Scientist: The target is a MerR family transcriptional regulator from Amycolatopsis: MKSSTLSVGEVAERFGLATHVLRHWESVGLLKPARSGDRRRYDDADLYRVSVILRAKEAGLSLDGIREMFQKPEARDAVLRRHKEELTRRITAAQASLAIIDCALGCVHDDVTQCAHFRAAVARAG

The starting design is a 79-residue minibinder: GELEEYIISILEDLRDGKLSKEEVLRIFREEFGENEDIDEDLNDVFQFFEYKEDFATPENIMDFIEYMAEELVIYIRNQ

Computed backbone of the complex, before any changes:
């Protein structure tokens, strides 16, 4: 039994999570806390894994990607590179959308669809 | 075992809308008696189905059901 461990409720409170979230992550293999009797006990390594899962989720990684990184440390770079490419594609698309909006906002015409600047921006986005 | 499979079937019926959460609570209390640990686990199941995580898929939902059934068996057998 580890002397410095937390209950599922204490971990949930510490990270601002509902307990069912932690149980879900355990059910899908992201967490495997030790048991003391019939109760889960989270040690420092478990807390670190919770932190990593939260950061990966914020970065938009899939459950499969997170699981792969935990199960296969050598696959980490491949998982991260695949996600970086996806984020890059999304950034490029968002920048094209922003350019259209910026062009419309800078247009002095009463009808923005008549603005050569705006028409060019729309064509570049297509 | 038989107990775990029975509980899984109840939780599947909850997932599928064949049982309400009130009916599930009644079934557990009638079959296994009042138990605070069981009630807490059932509440986590109810909240999971109401506020599913972004990671939830049909397969992950079934994994969760099986996981919670194993947990509930522990409490039932320990009373």
């Amino acid at each position: 039994m580890k002397s410095s461990t937390l209950s599922v409720g204490e971990v949930a409170e510490r990270f601002g999570l509902a307990t069912h979230v932690l149980r879900h992550w355990e059910s899908v293999g992201l967490l495997k806390p030790a048991r003391s009797g019939d109760r889960r006990r989270y040690d420092d390594a478990d807390l670190y894994r919770v932190s990593v899962i939260l950061r990966a989720k914020e970065a938009g990684l899939s459950l499969d990607g997170i699981r792969e990184m935990f199960q296969k440390p050598e696959a980490r770079d491949a998982v991260l590179r695949r996600h970086k490419e996806e984020l890059t594609r999304r950034i490029t698309a968002a920048q094209a959308s922003l350019a259209i909006i910026d062009c419309a906002l800078g247009c002095v015409h009463d009808d923005v669809t008549q603005c050569a600047h705006f028409r060019a921006a729309v064509a570049r986005a297509g | 075992g038989e107990l775990e499979e029975y509980i899984i079937s109840i939780l599947e019926d909850l997932r599928d809308g064949k049982l309400s959460k009130e009916e599930v609570l009644r079934i557990f209390r009638e079959e296994f008696g009042e138990n605070e640990d069981i009630d807490e686990d059932l509440n986590d199941v109810f909240q999971f189905f109401e506020y599913k995580e972004d990671f939830a898929t049909p397969e992950n939902i079934m994994d969760f059901i099986e996981y919670m059934a194993e947990e509930l068996v522990i409490y039932i057998r320990n009373q």

Where do they meet?

Colleague: Binder helices 3 and 4 cover a helical patch of the target that includes Thr19, His20, Arg23 and His24. On one side lies a charged target loop carrying Arg35, Asp38, Arg39 and Arg40; on the other, the binder's connecting loop reaches target Lys57 and Leu63. All structures and outcomes here are computed predictions, with no experimental check.

Scientist: The first trial makes the binder substitution p.Asp37Tyr in helix 3, where the aspartate forms a salt bridge with target Arg39. What happens?

Colleague: Predicted binding is stronger, so this becomes the parent, the running best against which subsequent substitutions are compared. Tyr37 rests against target Arg39, and hydrogen bonds appear elsewhere in the interface. An aromatic ring may suit arginine's broad, flat end.

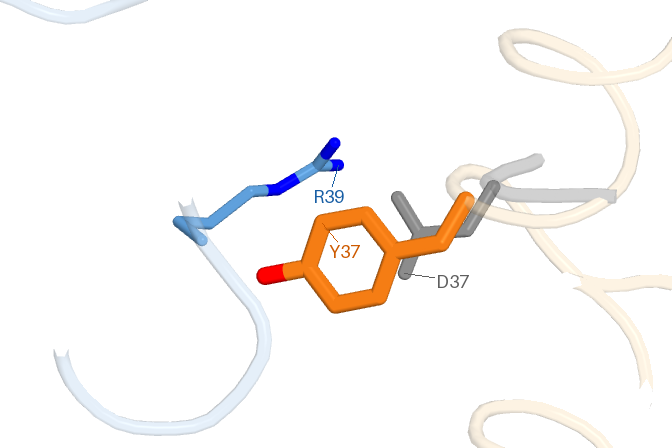
Binder p.Asp37Tyr beside target Arg39, with the old side chain gray, the new one orange and target residues blue. In every panel, a dashed line is a polar contact in that particular model; some don't hold up in repeat predictions, and the text doesn't count them.

Scientist: What about p.Asp44Tyr? This helix 3 aspartate hydrogen-bonds to target Thr19, touches His20 and pairs with Arg23.

Colleague: It is predicted to destabilize the complex greatly, and no reliable binding arrangement emerges. Tyrosine removes the charge facing target Arg23 and probably crowds this spot.

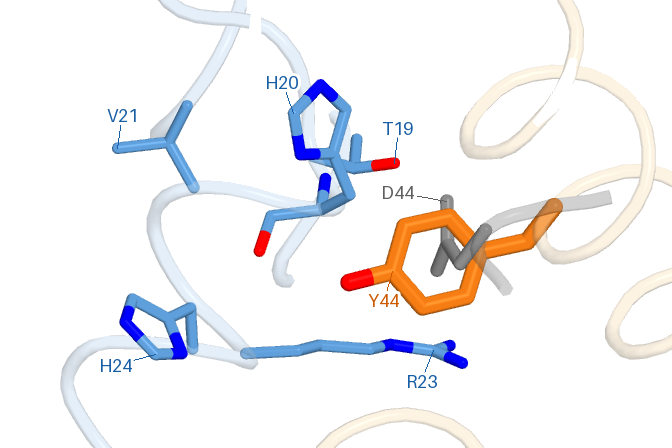
Binder p.Asp44Tyr with target Thr19, His20, Arg23 and His24.

Scientist: The next trial combines p.Phe64Pro and p.Tyr75Arg in helix 4. Phe64 lies against target Arg23, His24 and Ser27, while Tyr75 touches target Asp38 and hydrogen-bonds to its backbone.

Colleague: Predicted affinity is far lower, and the binder's placement is uncertain. Proline removes an aromatic surface and tends to break helices, making it a plausible cause, but the two effects aren't separated.

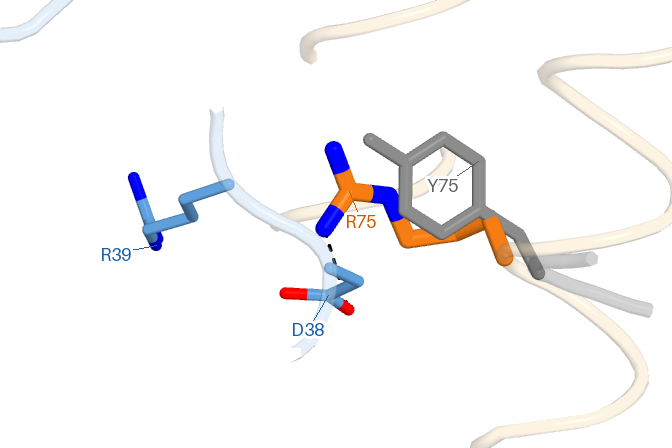
Binder p.Tyr75Arg with target Asp38 and Arg39.

Scientist: And p.Gln47Met with p.Phe64Thr? Gln47, in helix 3, touches target His20, and Phe64 has the contacts just described.

Colleague: Predicted binding is much weaker, again without a dependable structure. Both pairs remove Phe64, suggesting that its ring matters, although neither tests it alone.

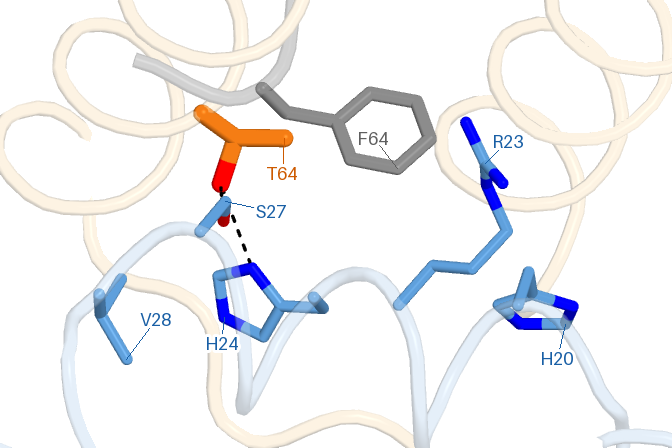
Binder p.Phe64Thr with target Arg23, His24 and Ser27.

Scientist: How does p.Tyr75Val fare by itself, replacing the ring that meets target Asp38?

Colleague: It is predicted to stabilize the complex greatly, and it joins Tyr37 in the parent. Val75 only grazes target Asp38 and Arg39. Elsewhere, binder Asp41 gains a salt bridge to target Arg39, while binder Glu53 loses its polar contacts. Valine's own contacts don't explain the gain; perhaps it lets the neighboring residues settle against the target loop.

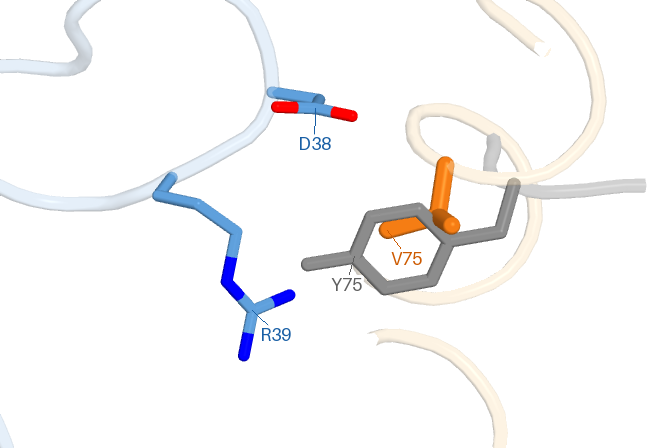
Binder p.Tyr75Val with target Asp38 and Arg39.

Scientist: Next door, binder Ile74 leans on target Arg35 and Asp38. What does p.Ile74Ser do?

Colleague: Predicted affinity is much lower. Ser74 hardly reaches target Asp38, and binder Tyr37 and Asp41 lose their hold on the same loop. Isoleucine's nonpolar bulk probably supports this end of the interface.

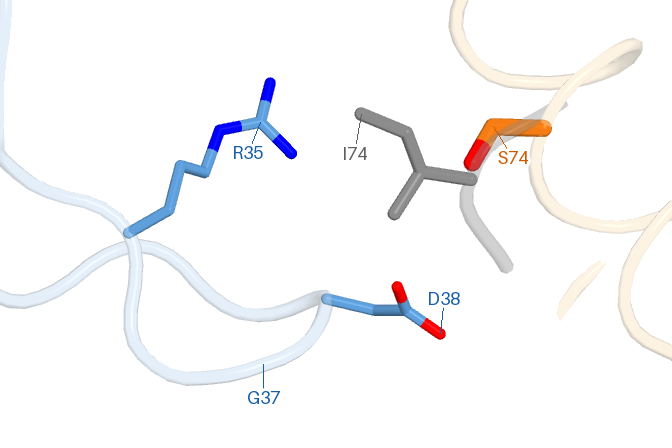
Binder p.Ile74Ser with target Arg35, Gly37 and Asp38.

Scientist: In the binder's loop, Glu53 now touches target Val21. What follows from p.Glu53Trp?

Colleague: Far weaker predicted binding, with no trustworthy placement of the binder. The large indole may be hard to accommodate there.

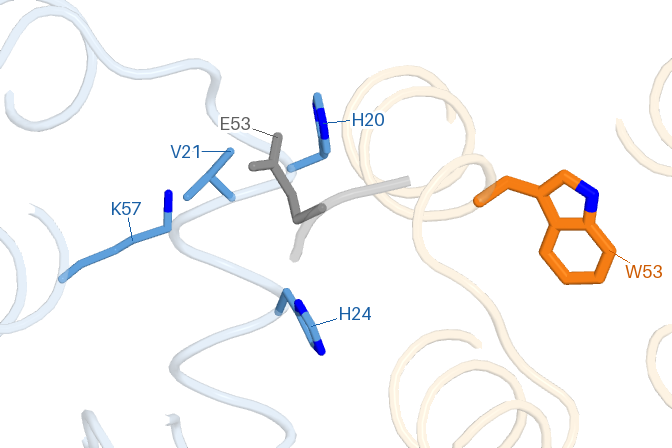
Binder p.Glu53Trp, overlaid on the parent's pose, with target His20, Val21, His24 and Lys57.

Scientist: And p.Glu53Gly, at that same contact with target Val21?

Colleague: Predicted affinity is lower. Gly53 makes no consistent contact with the target. Losing the side chain, and perhaps loosening the loop, could account for that.

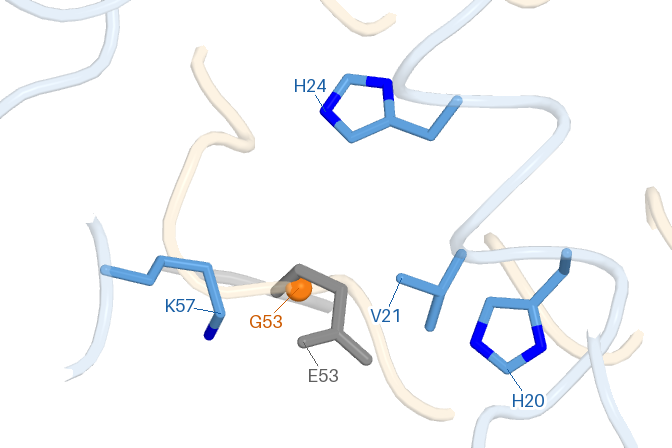
Binder p.Glu53Gly with target His20, Val21, His24 and Lys57.

Scientist: Consider p.Asp54Glu with p.Val75Tyr. Asp54, in the loop, forms a salt bridge with target Lys57, and Val75 skims target Asp38 and Arg39.

Colleague: Together they are predicted to destabilize the complex greatly. Glu54 keeps the bridge and Tyr75 returns to target Asp38, but binder Asp41 loses target Arg39. That mirrors the earlier valine result, so tyrosine is the likelier cause.

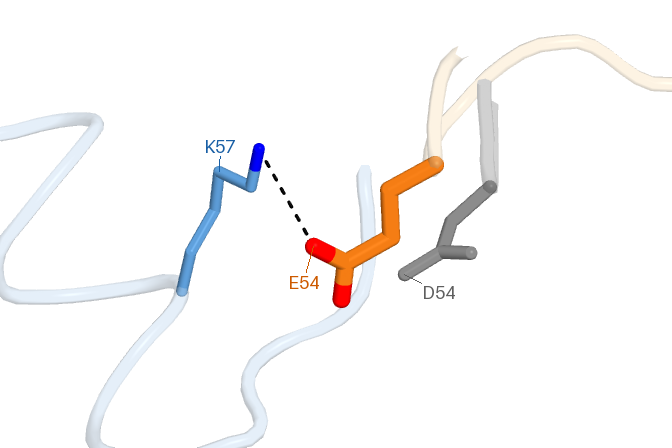
Binder p.Asp54Glu with target Lys57.

Scientist: In helix 4, binder Asn60 sits against target Val28. What about p.Asn60His?

Colleague: Predicted affinity is essentially unchanged, and the parent stays. His60 keeps that contact, touches target His24 and hydrogen-bonds to target Asp64. Meanwhile, binder Phe55 loses contact with target Trp25 and Leu63, so the gains and losses may cancel.

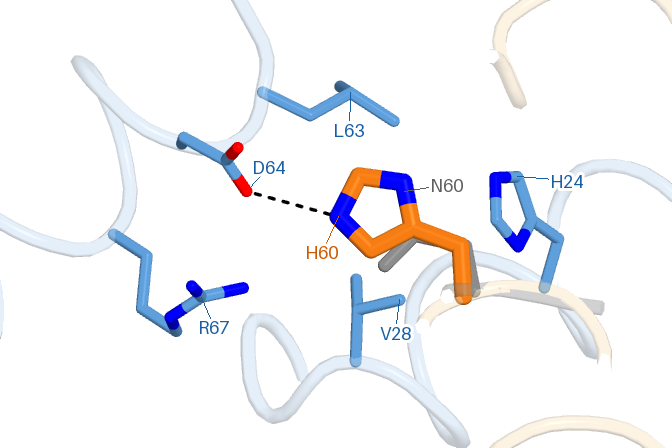
Binder p.Asn60His with target His24, Val28 and Asp64.

Scientist: Now take p.Tyr37Glu and p.Tyr51Asn, both in helix 3. Tyr37 rests on target Asp38 and Arg39, while Tyr51 just brushes target His20.

Colleague: Predicted binding is weaker. Asn51 remains marginal, Glu37 finds no lasting partner, and binder Glu40 and Asp41 lose their salt bridges to target Arg39. The ring at 37 may help hold that arginine in place, though this pair can't isolate its effect.

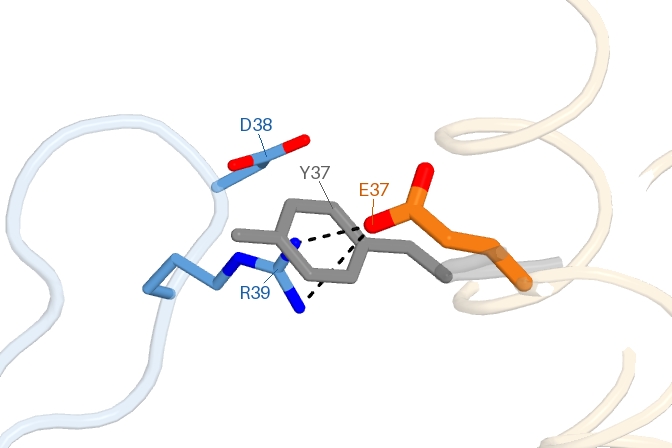
Binder p.Tyr37Glu with target Asp38 and Arg39.

Scientist: What of p.Tyr37Gln with p.Phe55Leu? Tyr37 has those same contacts, and Phe55, in the loop, nestles among target Trp25, Leu30, Lys57 and Leu63.

Colleague: Predicted affinity is far lower, and the structure is too uncertain to read contacts from. Rings disappear at both ends of the interface, and either loss could contribute.

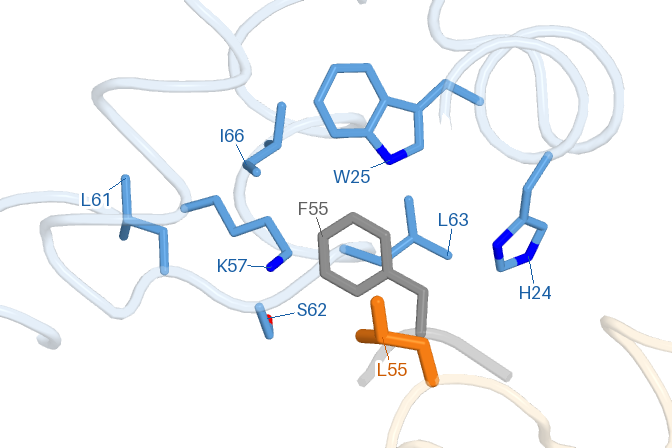
Binder p.Phe55Leu, overlaid on the parent's pose, with target Trp25, Lys57 and Leu63.

Scientist: Suppose the same two residues change through p.Tyr37Gln and p.Phe55Met.

Colleague: Predicted binding is again much weaker. Met55 reaches target Lys57 and Leu63 but misses Trp25 and Leu30. Gln37 has no persistent contact, and the bridges to target Arg39 vanish, so methionine need not be responsible.

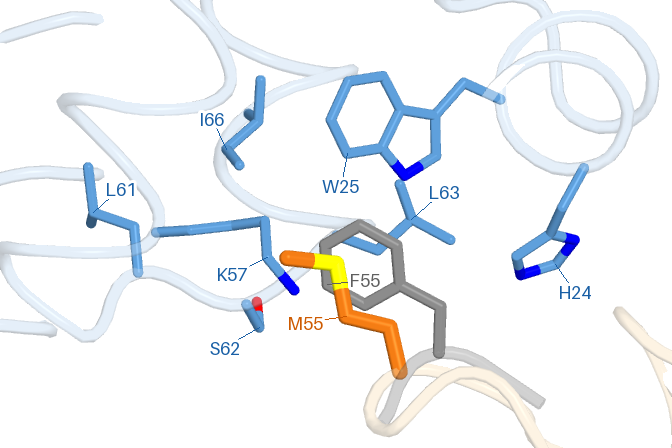
Binder p.Phe55Met with target Trp25, Lys57 and Leu63.

Scientist: How about p.Tyr51Thr alone, where tyrosine scarcely meets target His20?

Colleague: Predicted binding is about the same, and the substitution isn't kept. Thr51 hydrogen-bonds to target His20, but such a bond may gain little over the bonds to water it replaces.

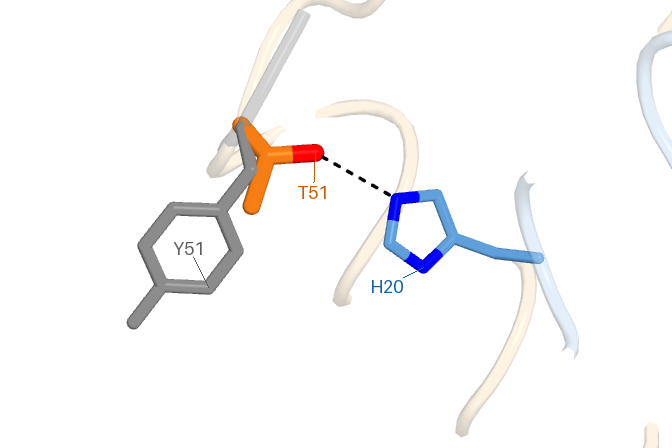
Binder p.Tyr51Thr with target His20.

Scientist: And p.Asp44Asn? In this parent, Asp44 hydrogen-bonds to target Thr19 and the His20 backbone, and forms a salt bridge with target Arg23.

Colleague: It is predicted to destabilize the complex severely, leaving no credible docking arrangement. Asparagine is nearly the same size but neutral. Taken with the tyrosine result, that points to a need for the carboxylate itself.

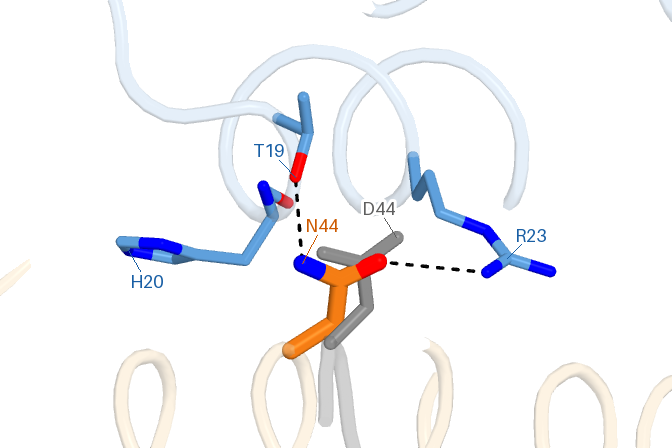
Binder p.Asp44Asn with target Thr19, His20 and Arg23.

Scientist: What does p.Tyr37Asp do in this parent, where the ring lies on target Asp38 and Arg39?

Colleague: Predicted affinity is much lower. Asp37 makes only a glancing contact with target Arg39. This isolates position 37 and suggests that aromatic packing serves better here than a complementary charge.

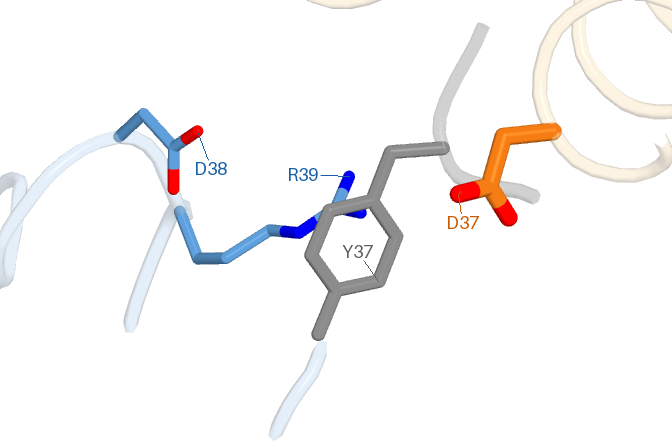
Binder p.Tyr37Asp with target Asp38 and Arg39.

Scientist: Another trial pairs p.Gln47Leu with p.Asn60Tyr. Gln47 touches and hydrogen-bonds to target His20, and Asn60 contacts target Val28.

Colleague: Predicted binding is far weaker, with no well-defined pose. Leucine's side chain cannot make that hydrogen bond, and tyrosine may be too large where histidine is tolerated. Either could be the cause.

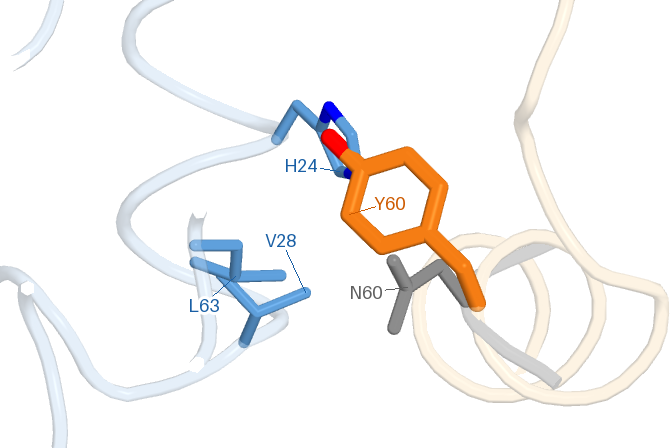
Binder p.Asn60Tyr, overlaid on the parent's pose, with target His24, Val28 and Leu63.

Scientist: What about p.Phe55Ile with p.Val75Asn? Phe55 occupies the patch around target Trp25 and Leu63, while Val75 lightly touches target Asp38 and Arg39.

Colleague: The pair is predicted to destabilize the complex greatly. Ile55 keeps no regular contact, Asn75 only skims target Arg39, and binder Tyr37, Asp41 and Ile74 lose contacts with the target loop. Both ends seem disturbed, so neither substitution can be singled out.

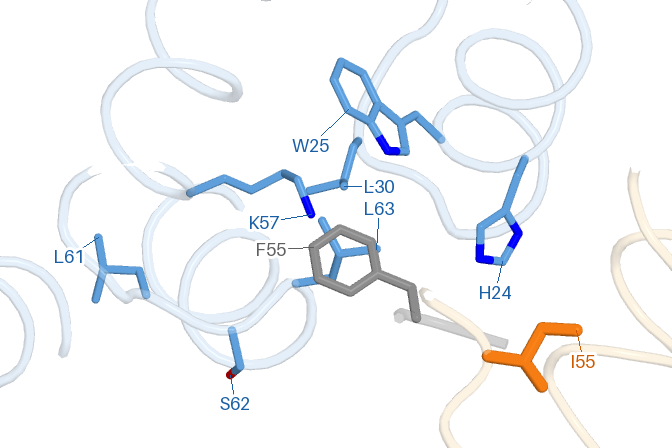
Binder p.Phe55Ile with target Trp25, Leu30, Lys57 and Leu63.

Scientist: And p.Gln47Asn with p.Phe55Asp? Gln47 hydrogen-bonds to target His20, and Phe55 contacts target Trp25, Leu30, Lys57 and Leu63.

Colleague: Predicted affinity is higher, and both enter the parent. Asn47 touches target His20 without the hydrogen bond. Asp55 contacts target Leu63 and takes over the salt bridge to target Lys57 from binder Asp54. That charge pairing may compensate for the missing ring in a way the nonpolar replacements cannot, but neither substitution is tested alone.

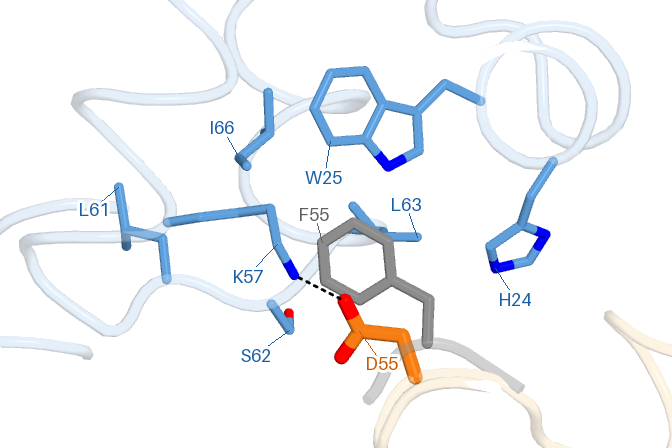
Binder p.Phe55Asp with target Trp25, Lys57 and Leu63.

Scientist: Which design ranks highest overall?

Colleague: The one carrying p.Asp37Tyr, p.Gln47Asn, p.Phe55Asp and p.Tyr75Val, whose predicted binding is far stronger than the starting design's: GELEEYIISILEDLRDGKLSKEEVLRIFREEFGENEYIDEDLNDVFNFFEYKEDDATPENIMDFIEYMAEELVIVIRNQ

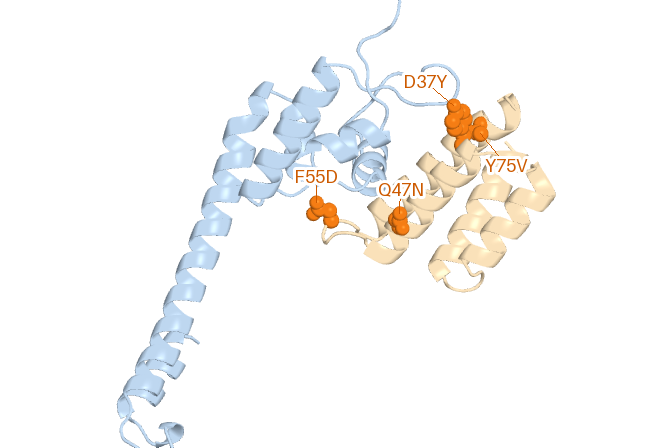
The whole final complex, with the target pale blue, the binder pale orange and side chains that differ from the start as orange spheres.

Scientist: So what does this target want from a binder?

Colleague: The predictions favor acidic side chains facing its arginines. Binder Asp44 is the clearest case, pairing with target Arg23. Binder Glu40, Asp41 and Glu71 extend that network to target Arg35, Arg39 and Arg40, though none is varied here. Binder Phe48, Phe64 and Tyr67 supply aromatic surfaces against the helical patch.

At the target's charged loop, the predictions favor an aromatic ring at binder position 37, nonpolar bulk at 74 and a compact valine at 75. Toward the other end, they favor keeping Glu53 and combining Asn47 with an Asp55 that faces target Lys57.

They argue against neutralizing Asp44, putting an acid at 37, shrinking Ile74 to serine, restoring Tyr75, or placing tryptophan or glycine at 53. Replacing Phe64, or using leucine, methionine or isoleucine at 55, also looks unfavorable, though only paired substitutions show it. An extra hydrogen bond from 51 or 60 brings no clear predicted gain.